Engineer: How does a binder grip a site made mostly of loops, where exposed backbone and charged side chains mingle with hydrophobic ones? The target is RNA 2',3'-cyclic phosphodiesterase from Bacillus subtilis.

Target sequence: MPDIRPHYFIGVPIPEGIANPIYQAAKNEPILTFQKWVHPLDYHITLIFLGAADETQIKKLEGSLAEIASEIDPFSIKFGKIDVFGDRRKPRVLHLEPKKNKTLDRLREHTKQAVLQAGFQVEKRPYHPHMTLARKWTGEDGFPAHVPFESGEVSMMAERFSLFQIHLNQSPKYEEIFKFQLS

Starting nanobody: QLQLVESGGGLVQAGGSMRLSCAASGTISVKAFGWHRQAPGKQRELVAKIAGPSAEYDDSVKGRFTISRDNTKNTVYLQMNSLKVEDTAVYYCAAATDDEGGRTYWGQGTQVTVSS

Backbone model:
């Protein structure tokens, strides 16, 4: 039976003024051909996937996540170069990766502990933060050795993190249910 | 070096059709072609791009425009049907190569004017 409960995740949203130029630069580059482009309003860095949950489970998180936000100041995130995950001959994900960031790691670790204490299962594999731009390479040859990616924006201020609900039948598909301002 | 020569622009009535061509000259293999356009007072925007058999279109032209390429002539085409006044713009050809770590070349542009 399909699980009909809503799906959720916790993540750092990307401000529109940062997201839009990145989207335009990538989409306007002819060599970057993908089946599905992520809507710039859906750009984010995932902290924790929650999966299917009911309202009671989600409500348990609100207080603890708000407490985490009160203990972490807004911080800068710098991104590396555009790249791909998967087989470079037919990669599945186009992304930007944050450069090493101790504050982002601390935010993710605190979030993980809150989610565990609320009774959720958590992915056991190592955390690899990234911002997905597109999926499913469609180019004739493999992903190029270099991409002339001319984004004017390579860093941002993270000022909040959010609990998102996923709406599979719309675009943009992520709704911020709870917003937690850093302070 | 790569040069792009566009042709086929001009004046057309709304509802009409027009075909743009762009030939790439030089010895460098073209990996992908694109058509972009710039309307008065607006930024240049993607219209369509093609890499191998796969084509992508801006939503505003999907179903009306078709991008295709002829690898034997190193040429890309844009077939524009059911033209609207809103399609009036300078249309630019773009070609992406993987030489010198990847480069994108641009044509000079050709004016397309759609009259009501």

Analyst: The structures, and every verdict on whether binding rises, falls or holds, are computed rather than measured. Numbering is sequential along each chain. Initially, binder Lys49 hydrogen-bonds to the backbone of target Lys27, Glu29 and Leu32, binder Glu56 to target Phe34 and Trp37, and binder Lys31 forms a salt bridge with target Asp141.

Engineer: The first step is p.Ala51Leu with p.Glu100Arg. Binder Ala51, in CDR2, rests against target Thr33, while Glu100, in CDR3, has no lasting partner. What happens?

Analyst: Predicted binding is slightly stronger, making this the current lead. Leu51 reaches target Trp137 as well as Thr33, and Arg100 stays free. The longer hydrophobic side chain probably helps, though neither mutation is isolated.

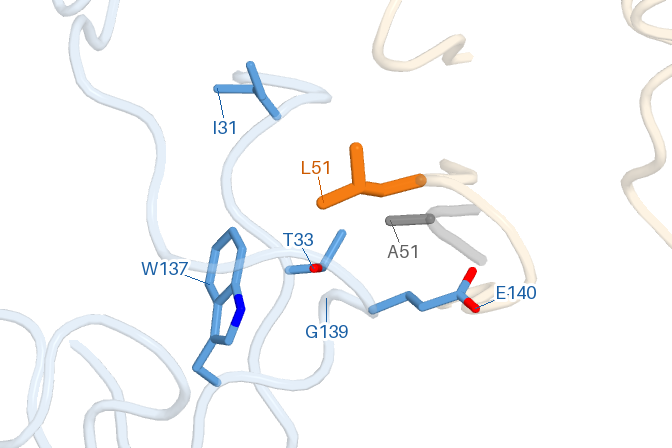
Here p.Ala51Leu appears with the old side chain gray, the new one orange, and target residues, including Thr33 and Trp137, blue. Only one of the repeated predictions is pictured each time, with dashes for its possible hydrogen bonds; only those that persist from model to model count as bonds in the text.

Engineer: What about p.Ile28Leu, p.Ala32Gly, p.Pro53Thr and p.Gly102Pro? In CDR1, Ile28 is unengaged and Ala32 meets target Pro30 and Ile31. CDR2's Pro53 meets target Glu140, and CDR3's Gly102 grazes target His146 and Pro148.

Analyst: The design ranks far lower and is dropped. It cannot be placed reliably, so contacts offer no explanation.

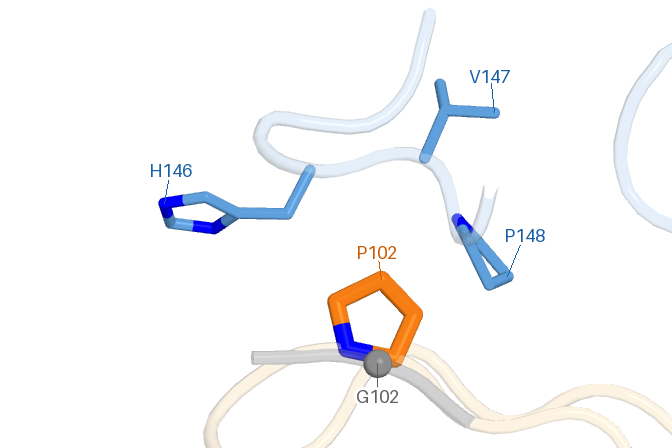
The p.Gly102Pro site is shown with target His146, Val147 and Pro148.

Engineer: And p.Phe33Met with p.Ser54Ala? CDR1's Phe33 brushes target Pro30, while CDR2's Ser54 lies against target Thr138 and hydrogen-bonds to its backbone.

Analyst: Predicted binding is weaker, so the lead stays. Met33 still brushes Pro30, and Ala54 keeps the contact without the bond. Either that loss or altered packing within the binder could be responsible.

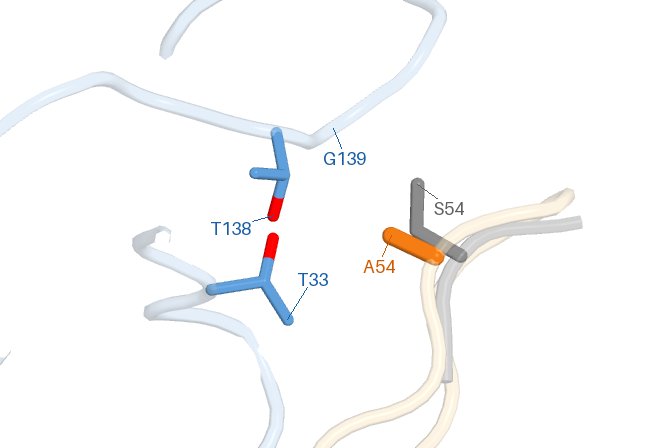
Target Thr33, Thr138 and Gly139 accompany p.Ser54Ala.

Engineer: Suppose p.Ala55Ile, at an unengaged CDR2 position, joins p.Gly102Pro, where glycine skims target His146 and Pro148?

Analyst: The ranking is about level, and neither is kept. Pro102 settles against His146, while Ile55 finds no partner. Binder Glu56 loses its packing with target Trp37, perhaps offsetting the gain.

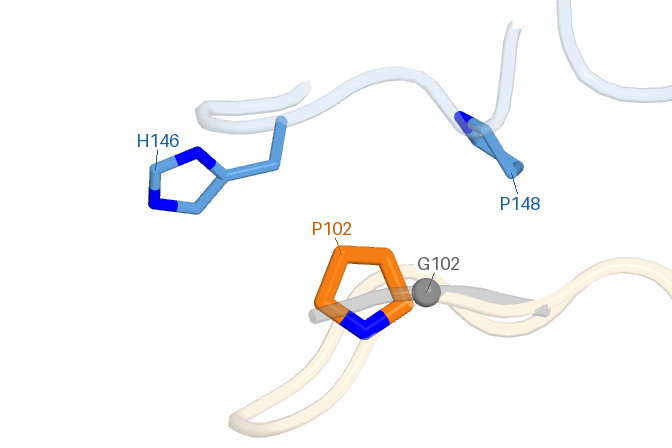
This view shows p.Gly102Pro with target His146 and Pro148.

Engineer: Next come p.Gly34Asn, p.Pro53Arg, p.Ser54Tyr and p.Arg103Phe. CDR1's Gly34 and CDR3's Arg103 graze target Pro30 and Pro148 respectively, while binder Pro53 and Ser54 engage target Glu140 and Thr138.

Analyst: By the model, this variant is far less likely to bind, and it is discarded. No dependable arrangement emerges. Larger side chains may crowd the interface, but no single mutation can be blamed.

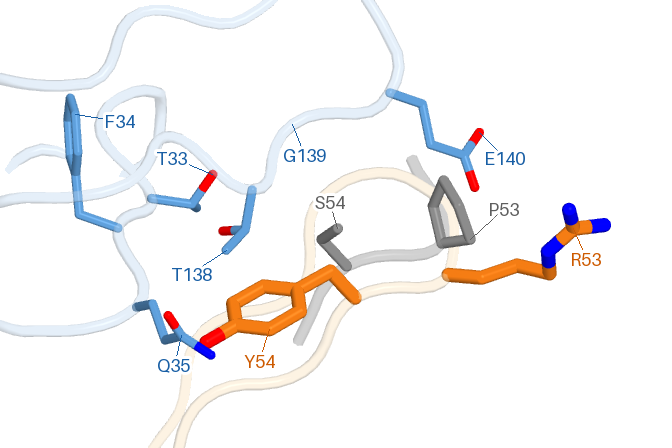
Both p.Ser54Tyr and p.Pro53Arg are drawn with target residues including Thr33, Thr138 and Glu140.

Engineer: How about p.Ile28Leu, p.Pro53Thr, p.Asp99Gly and p.Gly102Pro? Binder Ile28 and CDR3's Asp99 lack steady partners, Pro53 meets target Glu140, and Gly102 skims target His146 and Pro148.

Analyst: The modelled interface improves slightly, and all four enter the current lead. Thr53 hydrogen-bonds to Glu140, Pro102 nestles against His146 and Pro148, Gly99 brushes His146, and Leu28 stays free. Binder Glu56 gains a salt bridge to target Lys27. The new hydroxyl and ring plausibly contribute. Three of these mutations also appear in the second step, casting suspicion on p.Ala32Gly there.

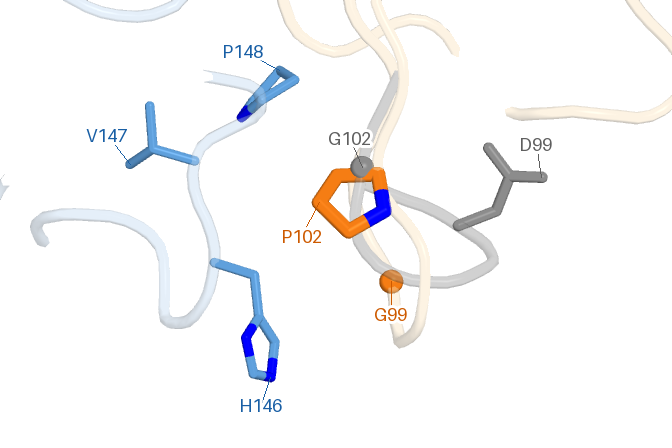
Target His146, Val147 and Pro148 are shown with p.Gly102Pro and p.Asp99Gly.

Engineer: What if CDR3 takes the reversions p.Arg100Glu and p.Pro102Gly? Arg100 now grazes target His146, and Pro102 leans on target His146 and Pro148.

Analyst: Together they are predicted to be harmless, and the lead stands. Glu100 has no steady partner, but the Gly102 backbone hydrogen-bonds to His146, possibly compensating for the missing ring.

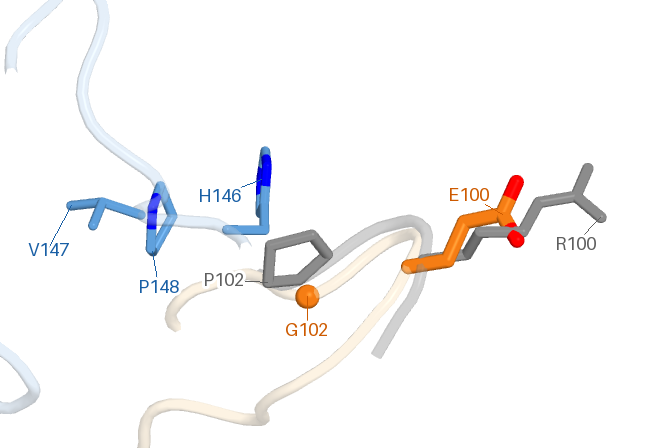
The reversions p.Pro102Gly and p.Arg100Glu appear with target His146, Val147 and Pro148.

Engineer: How do p.Phe33Met and p.Ser54Ala fare on this lead? Binder Phe33 skims target Pro30, and Ser54 bonds to both backbone and side chain of target Thr138.

Analyst: The pair ranks lower and is left out. Met33 keeps its faint contact, and Ala54 touches Thr138 without hydrogen bonds. The same two explanations remain open.

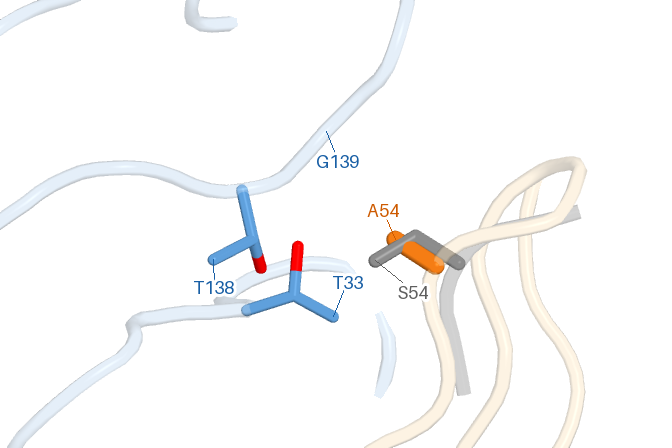
The p.Ser54Ala site is drawn with target Thr33, Thr138 and Gly139.

Engineer: And p.Ser54Ala, replacing that same serine at target Thr138, with p.Gly101Asn at an unengaged CDR3 position?

Analyst: Predicted binding is stronger, and both join the current lead. Ala54 rests on Thr138, Asn101 has no stable partner, and binder Pro102 adds target Val147. Asparagine might shape the loop indirectly. The serine's bonds look dispensable, pointing to p.Phe33Met as the earlier liability.

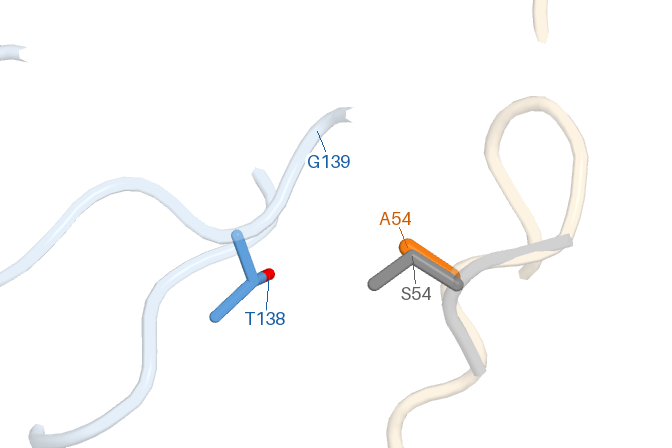
Target Thr138 and Gly139 are pictured with p.Ser54Ala.

Engineer: What of p.Thr53Lys and p.Arg100His? Binder Thr53 hydrogen-bonds to target Glu140, and Arg100 brushes target His146.

Analyst: Predicted binding is about unchanged, so neither is adopted. Lys53 touches Glu140 without a hydrogen bond or salt bridge, and His100 brushes His146. The threonine's bond seems inessential.

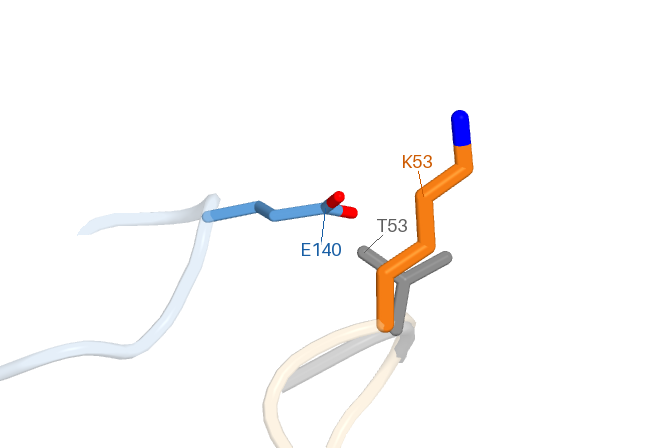
The p.Thr53Lys mutation is shown with target Glu140.

Engineer: Consider p.Leu51Asn and p.Glu56Gln in CDR2. Leu51 contacts target Thr33 and Trp137. Glu56 pairs with target Lys27 and hydrogen-bonds to target Trp37 and the Phe34 backbone.

Analyst: The modelled interface deteriorates, and the lead is retained. Asn51 bonds to the backbone of target Ile31 but loses Trp137. Gln56 keeps Phe34 but loses Lys27 and Trp37. Giving up hydrophobic contact, negative charge or both probably explains it.

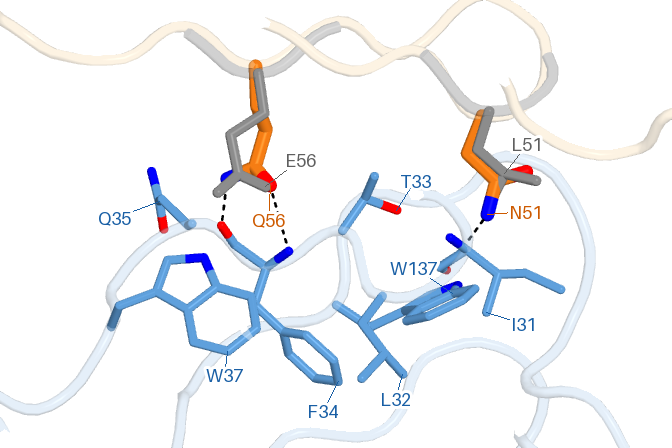
Here p.Glu56Gln and p.Leu51Asn appear with target residues including Thr33, Phe34, Trp37 and Trp137.

Engineer: What follows from p.Lys49Trp and p.Ala96Tyr? CDR2's Lys49 bonds to the target backbone at Lys27, Glu29 and Leu32, and CDR3's Ala96 grazes target Glu29, Ile31 and Pro148.

Analyst: They are predicted to be very harmful and are rejected. The binder's placement becomes uncertain. Tryptophan cannot reproduce lysine's cluster of bonds to carbonyls, and tyrosine may not fit, so either could be at fault.

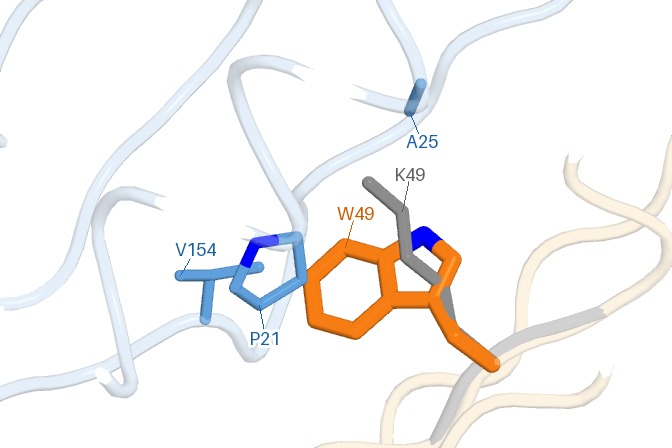
With the old binder laid onto the new pose, p.Lys49Trp is shown with target Pro21, Ala25 and Val154.

Engineer: And p.Ala32Gly with p.Ala54Ser? Binder Ala32 sits against target Pro30 and Ile31, and Ala54 against target Thr138.

Analyst: That design ranks lower and is set aside. Ser54 regains its backbone bond, but Gly32 only skims its partners, and binder Lys31 loses its salt bridge to target Asp141. Alanine's methyl probably helps seat CDR1.

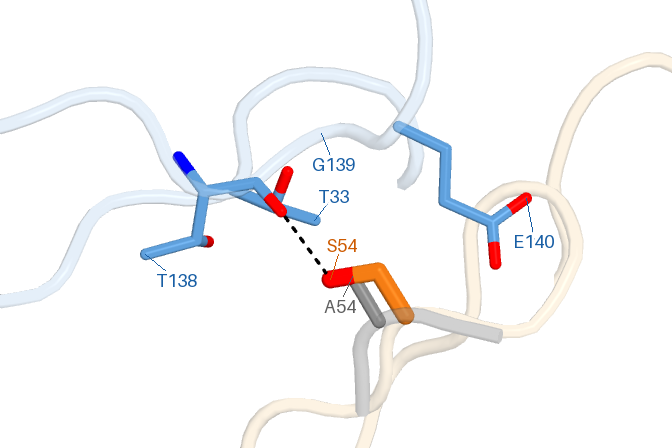
Target Thr33, Thr138, Gly139 and Glu140 accompany p.Ala54Ser.

Engineer: What about p.Ser29Glu in CDR1, with p.Ala54Ser, p.Ala55Ile and p.Arg100Glu? Binder Ser29 and Ala55 are unengaged, Ala54 meets target Thr138, and Arg100 brushes target His146.

Analyst: The ranking hardly moves, and the lead stays. Ser54 hydrogen-bonds to Thr138, binder Glu29 and Ile55 remain free, and Glu100 brushes His146. Serine appears acceptable, further implicating p.Ala32Gly in the preceding step.

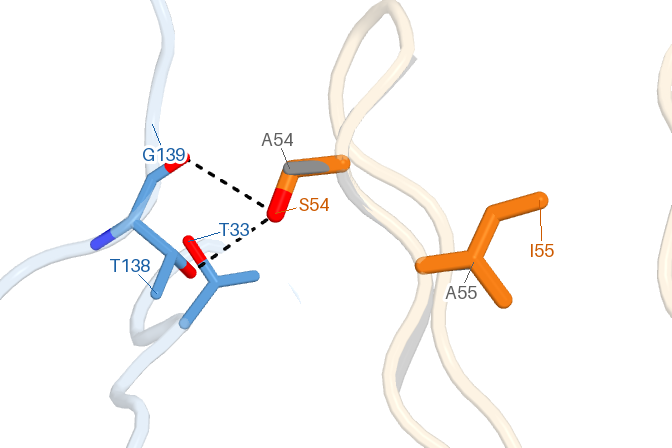
Both p.Ala54Ser and p.Ala55Ile are drawn with target Thr33, Thr138 and Gly139.

Engineer: Which design is best overall?

Analyst: The ninth step's, carrying p.Ile28Leu, p.Ala51Leu, p.Pro53Thr, p.Ser54Ala, p.Asp99Gly, p.Glu100Arg, p.Gly101Asn and p.Gly102Pro. It ranks far higher than the start, with moderate confidence in its predicted interface.

Final sequence: QLQLVESGGGLVQAGGSMRLSCAASGTLSVKAFGWHRQAPGKQRELVAKILGTAAEYDDSVKGRFTISRDNTKNTVYLQMNSLKVEDTAVYYCAAATDGRNPRTYWGQGTQVTVSS

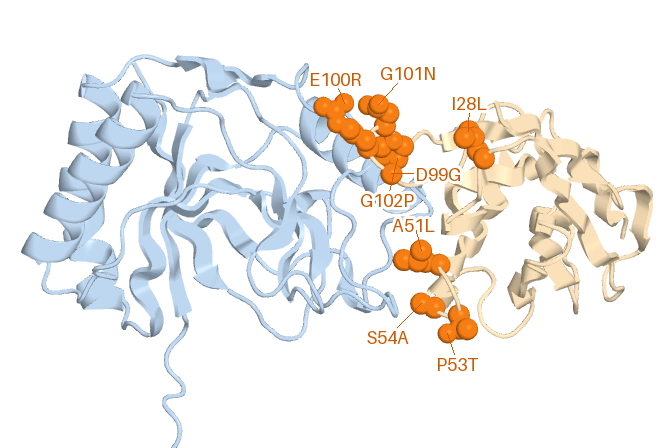
The whole final complex shows the target in pale blue, the binder in pale orange, and side chains differing from the start as orange spheres.

Engineer: So what does this target want from a binder?

Analyst: The predictions favor two charged anchors: binder Lys49 for the target's exposed backbone, and binder Glu56 for target Lys27, Phe34 and Trp37. They also favor modest hydrophobic contacts, with binder Ala32 on target Pro30 and Ile31, and binder Leu51 on target Thr33 and Trp137. Binder Lys31, His36, Leu46 and Thr104 make further contacts, though none is varied.

There is latitude at binder position 53 for threonine or lysine, at 54 for alanine or serine, and at 102 for proline or glycine. The predictions argue against glycine at 32, methionine at 33, asparagine at 51 with glutamine at 56, aromatics at 49 and 96, and the combined substitutions at 34, 53, 54 and 103. Because mutations come in groups, each single-position preference remains an inference.